The binder covers a mostly beta-strand surface of internal virion protein A, where aromatic and aliphatic side chains form a greasy patch bordered by polar and charged loops. It is a helical minibinder of 84 residues, and its second and third helices do most of the touching.

Target sequence: MSNAVKQSKPFVRDTTIKDCAELAVTMREEDKQEVWHASRSSPKDVLLKSVSSSRLCWTVMWQGRVVAIFGVCGTKNDTGIPWMLASDDLVKIRKSFLRECKDYVNKMQEHHPLLANIAWTKNTAHIQWLKWLGFEFQEPFPFGEDKELFTYFYRKTQHV

Starting binder: MTRETLERFRKFIESDNPAHQEFMNIFMDDKNEKVLKGEKVTAGDFEPFQKLYDLFFPFGNSGLALELVEELFEELEEEKEEEE

A model of the two together, with the target as the first chain:
Amino acid sequence: MSNAVKQSKPFVRDTTIKDCAELAVTMREEDKQEVWHASRSSPKDVLLKSVSSSRLCWTVMWQGRVVAIFGVCGTKNDTGIPWMLASDDLVKIRKSFLRECKDYVNKMQEHHPLLANIAWTKNTAHIQWLKWLGFEFQEPFPFGEDKELFTYFYRKTQHV
Amino acid sequence: MTRETLERFRKFIESDNPAHQEFMNIFMDDKNEKVLKGEKVTAGDFEPFQKLYDLFFPFGNSGLALELVEELFEELEEEKEEEE
Repeated sequence: MSNAVKQSKPFVRDTTIKDCAELAVTMREEDKQEVWHASRSSPKDVLLKSVSSSRLCWTVMWQGRVVAIFGVCGTKNDTGIPWMLASDDLVKIRKSFLRECKDYVNKMQEHHPLLANIAWTKNTAHIQWLKWLGFEFQEPFPFGEDKELFTYFYRKTQHV
Repeated sequence: MTRETLERFRKFIESDNPAHQEFMNIFMDDKNEKVLKGEKVTAGDFEPFQKLYDLFFPFGNSGLALELVEELFEELEEEKEEEE
């Protein structure tokens, strides 16, 4: 299995700490800026902190490379804080990734009746993905030292 | 803002190791509770948090940040008296 076939299709696996070091080098600019504006964190520090605090955490692999790491942290009242950080390669697999993302969001919500976080309004690709996944968005607000505009987003467990 | 949230901010400002992540946790928990209650979160709901951030983080001005927290407690107590 160490020589598993490298497929042209992306696949998802459980995250290892080594994945943080790889993605920290290749992180897309919009994700790096969002992290900096929100918390003054480096790519490596935010990845290590996010992975270590996550209840569920997955790595997206494509062509032998880490393309994204995503997961959910728990907080008060069983609310989940979903997060995702990616390289520029994510756009190349967006169709496959988006199709499967709903299943992962549903897995998160099995544990967390509310998912919520903030996003940088200039990280437009991620905002579009969150809207497609059914997250709701509130009015932007300035935040942090740079007063960059962020938006609060959330998804409640759906009633049938 | 709830009394619990204000108490968490007071403890945070007085703590030995106040970190951005703990501020964000207090901030997010307050907004998440509104959503869980079916209340709408608006841009105005974030204004007092931004004021606290500006007083505390860029310059470490815990005194002014605590004064703002105490003002918010007083406003909360006035609202309770009006609702009786």

All structures and binding outcomes here are computed predictions, and none has been measured in an assay. Each mutant is compared with the reference, meaning the best design so far.

## D54M in helix 3

In this model, D54M appears to make the binder better at binding. The aspartate forms a salt bridge with target K147, whereas methionine rests against target E145. A flexible, neutral side chain may suit a loop carrying both charges better than an acid does. This mutant becomes the reference.

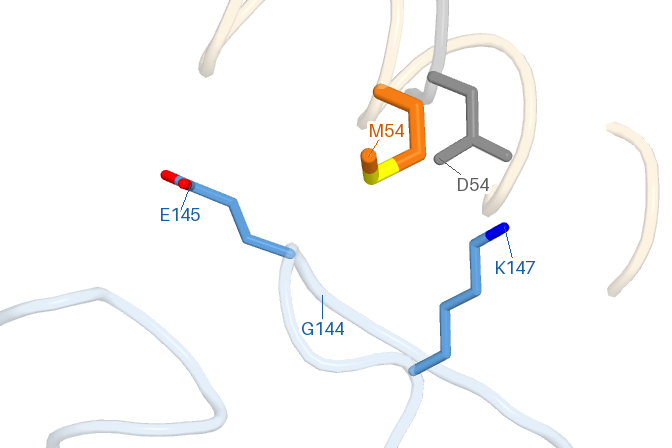
D54M beside target G144, E145 and K147, with the old side chain gray, the new one orange and target residues blue. Each close-up shows one of several predicted models, with close polar atoms joined by dashes; the text follows the consensus of the predictions, so the two can differ.

## V35L in helix 2

For the V35L mutant, predicted affinity declines sharply. Both side chains touch target L114, Y152, Y154 and K156, but elsewhere binder H20 loses its hydrogen bond to target A38, and binder A43 its packing against target E139. The longer leucine may nudge the binder out of position. Valine stays.

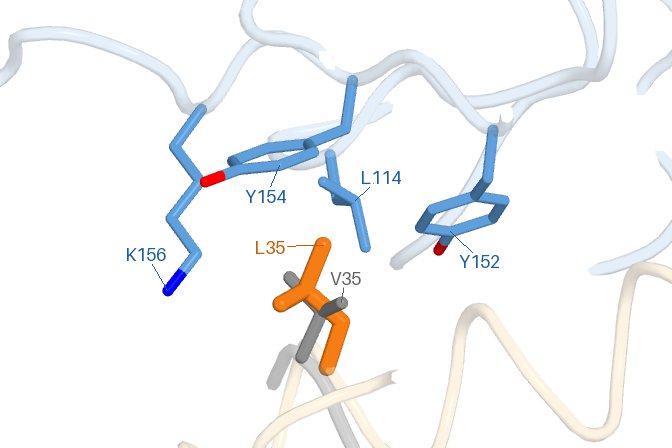
V35L among target L114, Y152, Y154 and K156.

## M28I in helix 2

Once M28I is introduced, the modelled interaction strengthens. Isoleucine keeps methionine's contacts with target A116, N117 and Y152 and adds T79, while binder M24 and F27 pick up target I118 and F143, respectively. A stiffer, branched side chain plausibly seats the helix better on the strands. M28I joins D54M in the reference.

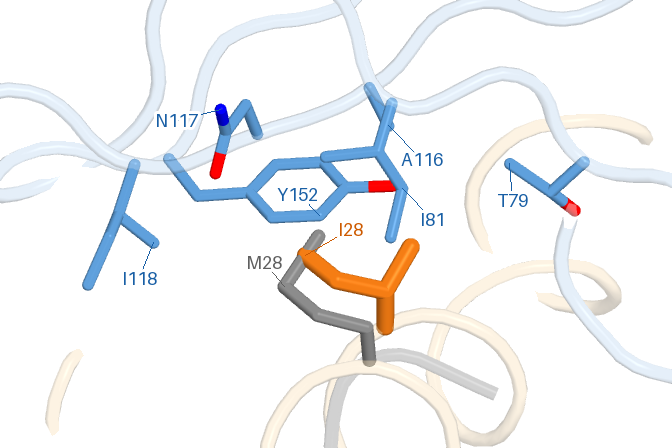
M28I with target T79, I81, A116, N117, I118 and Y152.

## N32A in helix 2

N32A is expected to weaken binding greatly. Asparagine hydrogen-bonds to target T79 and leans on target L114, and alanine hardly reaches either. Losing that fit between a polar and a greasy neighbor probably contributes, and the mutation is dropped.

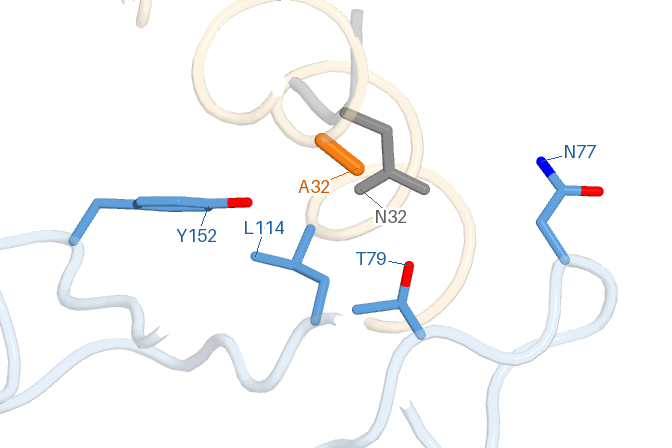
N32A near target N77, T79, L114 and Y152.

## A43L in helix 3

Assuming the binder acquires A43L, the complex is predicted to be much less stable. Alanine nestles against target E139 and F141, with its backbone hydrogen-bonded to E139. Leucine retains only the F141 contact, suggesting that its bulk holds the backbone too far away. Alanine stays.

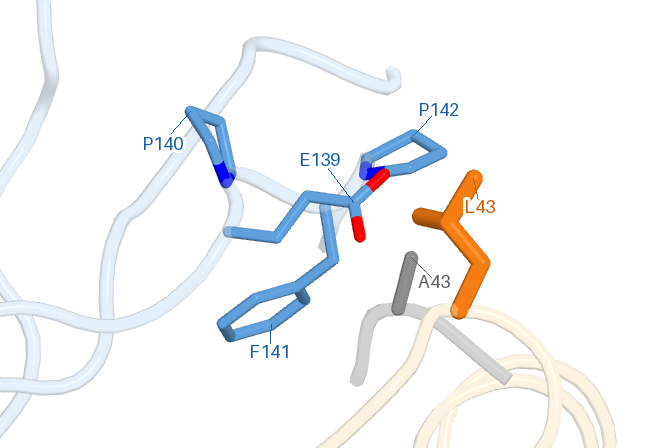
A43L alongside target E139, P140, F141 and P142.

## Q50H in helix 3

The likely effect of Q50H is that predicted binding gets weaker. Glutamine touches target F143 and hydrogen-bonds to the backbone of target G144. Histidine does both and also packs and hydrogen-bonds with target P142, but binder F27 loses touch with F143. The rigid ring may gain local contacts at a neighbor's expense. Glutamine is retained.

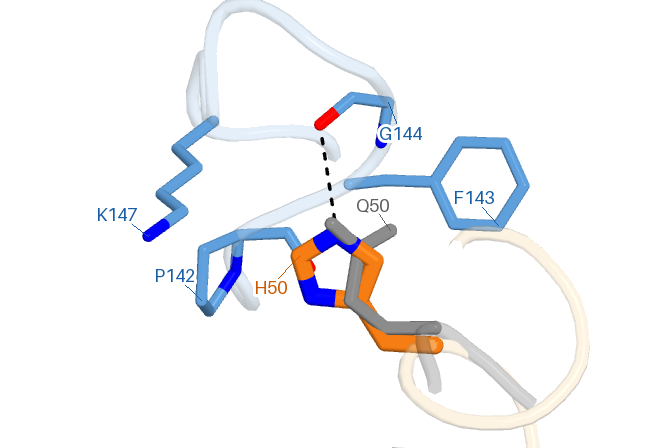
Q50H beside target P142, F143, G144 and K147.

## I28L in helix 2

In this model, I28L appears to leave binding about where it is. Leucine keeps target N117 and Y152 and trades target T79 and A116 for I81. The site seems to accept either branched hydrophobic shape, and with no clear gain, the reference keeps isoleucine.

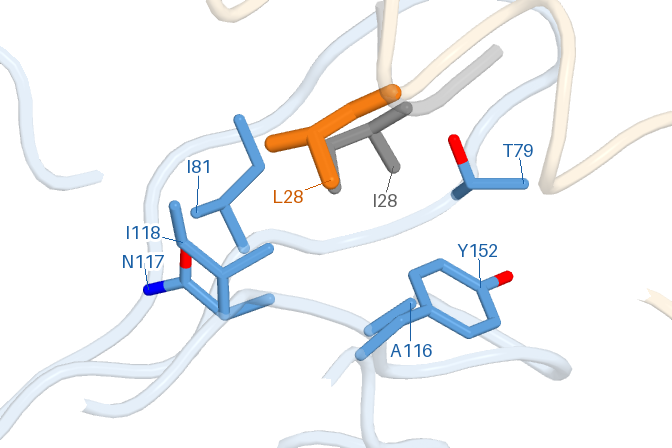
I28L with target T79, I81, A116, N117, I118 and Y152.

## E4M in helix 1

For the E4M mutant, computed affinity falls steeply. Glutamate only grazes target N77, yet with methionine the binder can no longer be placed reliably on the target. The contacts do not explain this, though the charge might support the binder's own fold. E4 stays.

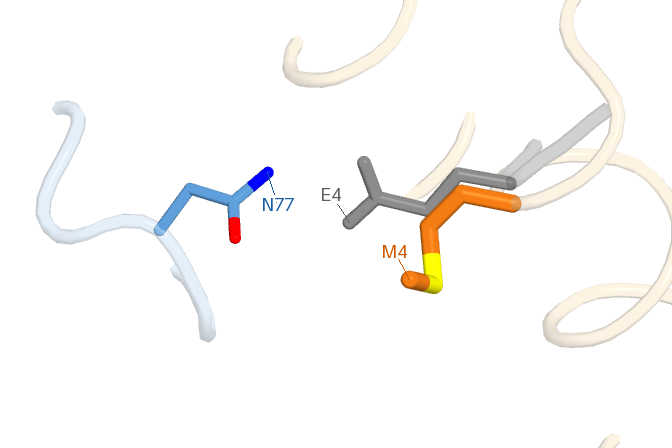
E4M near target N77.

## H20A in helix 2

With H20A introduced, the predicted interaction weakens considerably. Histidine hydrogen-bonds to the backbone of target A38 and lies against target S39. Alanine loses the bond and merely brushes S39, which probably releases an anchor at this edge of the interface. Histidine is kept.

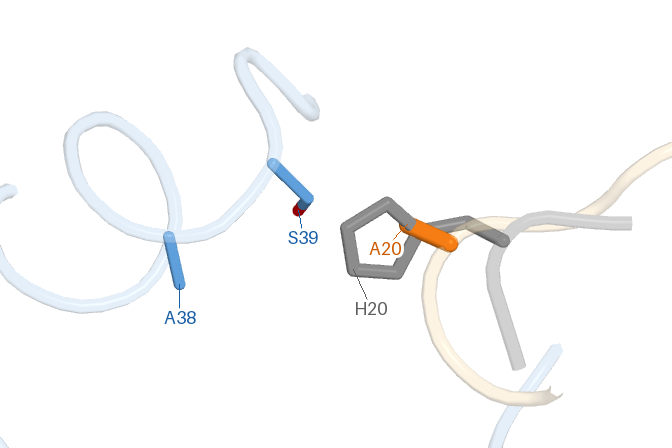
H20A beside target A38 and S39.

## E39L in the loop after helix 2

E39L is expected to weaken binding severely. The glutamate scarcely meets target Q138, but the leucine mutant has no dependable bound arrangement. Direct contacts offer no explanation, although a presumably exposed loop position may prefer a polar side chain. The reference is unchanged.

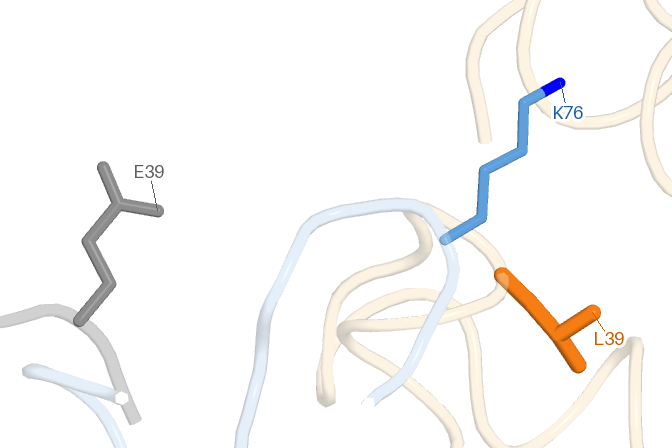
E39L laid onto the reference's pose, with target K76.

## V35L alongside I28

If the binder acquires V35L now that it carries M28I, the modelled complex is again far less stable. Leucine preserves valine's contacts with target L114, Y152 and Y154 and its backbone hydrogen bond to target K156. However, binder F27 and A43 lose target F143 and F141, respectively. In both backgrounds, extra bulk here seems to disturb packing elsewhere, so valine remains.

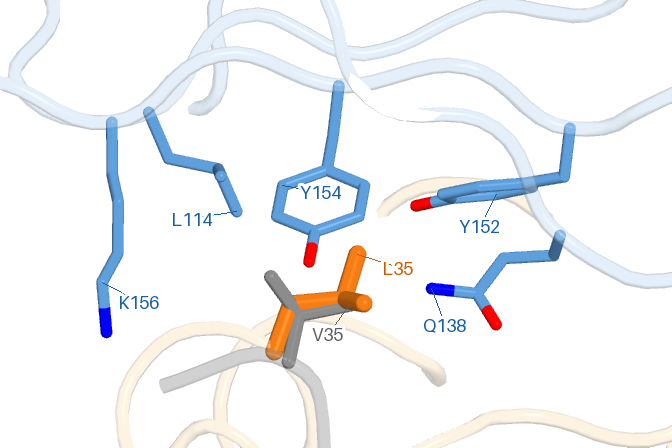
V35L among target L114, Q138, Y152, Y154 and K156.

## N32T in helix 2

The likely effect of N32T is much weaker predicted binding. Like asparagine, threonine hydrogen-bonds to target T79 and touches target L114, but binder D29 loses its own bond to T79. Taken with N32A, this suggests that asparagine's reach and geometry matter beyond simply supplying a hydrogen bond. N32 stays.

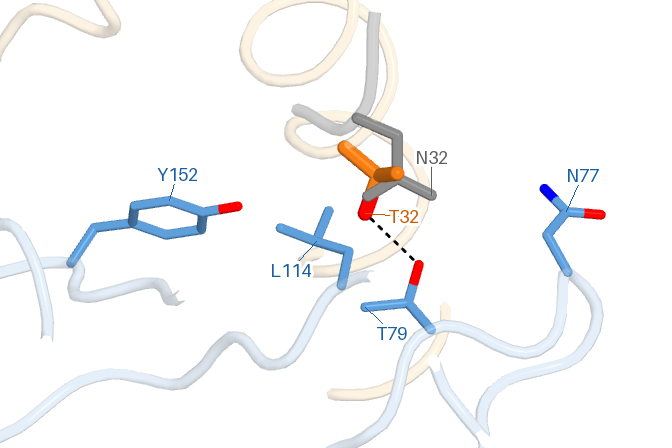
N32T near target N77, T79, L114 and Y152.

## R8A in helix 1

In this model, R8A appears to leave the binder far worse at binding. Arginine lies against target K76 despite their shared positive charge, and with alanine no convincing placement emerges. Its packing, or a role within the binder, may outweigh the repulsion. Arginine is retained.

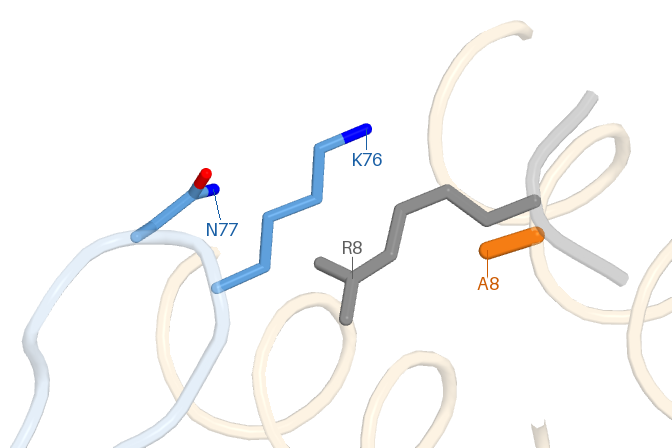
R8A laid onto the reference's pose, with target K76 and N77.

## Y53F in helix 3

For the Y53F mutant, predicted affinity drops a long way. Both rings touch target F143 and G144, but removing the hydroxyl reshuffles other contacts. Binder E33 gains a salt bridge with target K76, for instance, while binder H20 loses its bond to target A38. The hydroxyl may help organize that edge, though the contacts leave the cause uncertain. Tyrosine stays.

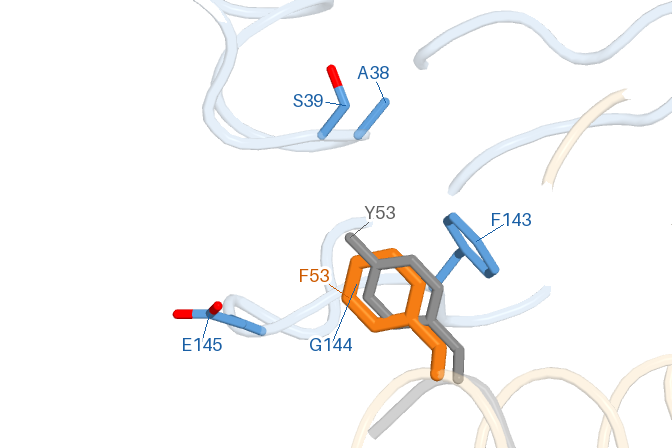
Y53F with target A38, S39, F143, G144 and E145.

## V41L in the loop after helix 2

Once V41L is introduced, the computed interaction strengthens. Leucine keeps valine's packing and backbone hydrogen bond with target Q138 and extends to target Y152, while binder L36 regains target L114. The added length probably fills space beside the tyrosine ring. V41L is carried into the reference.

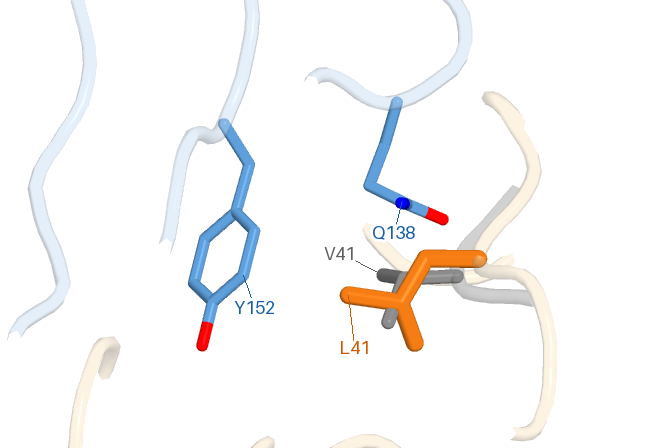
V41L beside target Q138 and Y152.

## N25S in helix 2

N25S is expected to leave binding essentially as is. Both side chains rest against target T75, so either small polar residue seems adequate. A new hydrogen bond from binder Q21 to target S53 brings no evident benefit, and the mutation is not kept.

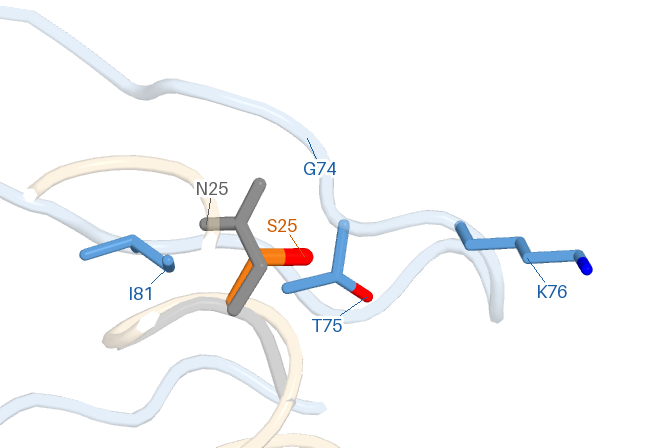
N25S near target G74, T75, K76 and I81.

## The resulting design and what the target wants

The best design overall combines D54M, M28I and V41L. It is predicted to bind far better than the starting binder, with a confidently modelled interface.

Final binder: MTRETLERFRKFIESDNPAHQEFMNIFIDDKNEKVLKGEKLTAGDFEPFQKLYMLFFPFGNSGLALELVEELFEELEEEKEEEE

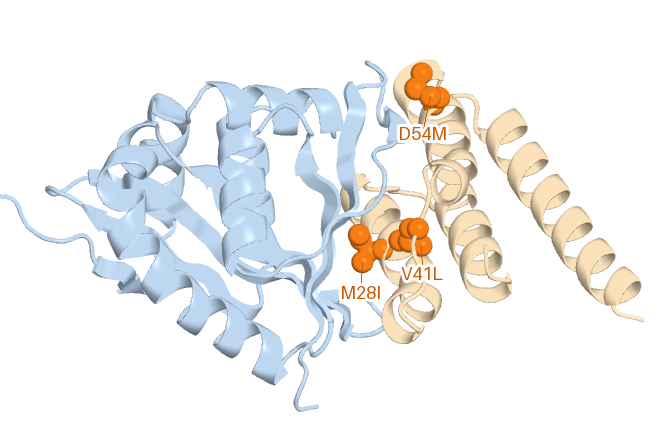
The whole final complex, with the target pale blue, the binder pale orange and the side chains changed by M28I, V41L and D54M as orange spheres.

The predictions favor a closely fitted hydrophobic center. Binder F23, M24, F27 and F46 cover target I118, F141, F143 and Y152, although no mutant tests them. Beside them, the preferred binder residues are isoleucine or leucine at 28, leucine at 41 to reach target Y152, and methionine over aspartate at 54. Size is a local matter, since binder positions 35 and 43 fare much better with valine and alanine than with leucine.

Around that center, the predictions favor particular polar groups on the binder: H20 for the backbone of target A38, N32 for target T79, and Q50 for the backbone of target G144. They also favor tyrosine at 53, which in the final design hydrogen-bonds to the A38 backbone as well.

The modelled results argue against treating similar side chains as interchangeable at these polar sites, even when their direct contacts survive. They also argue against replacing binder E4, R8 or E39 with nonpolar residues, however marginal or unfavorable their contacts look.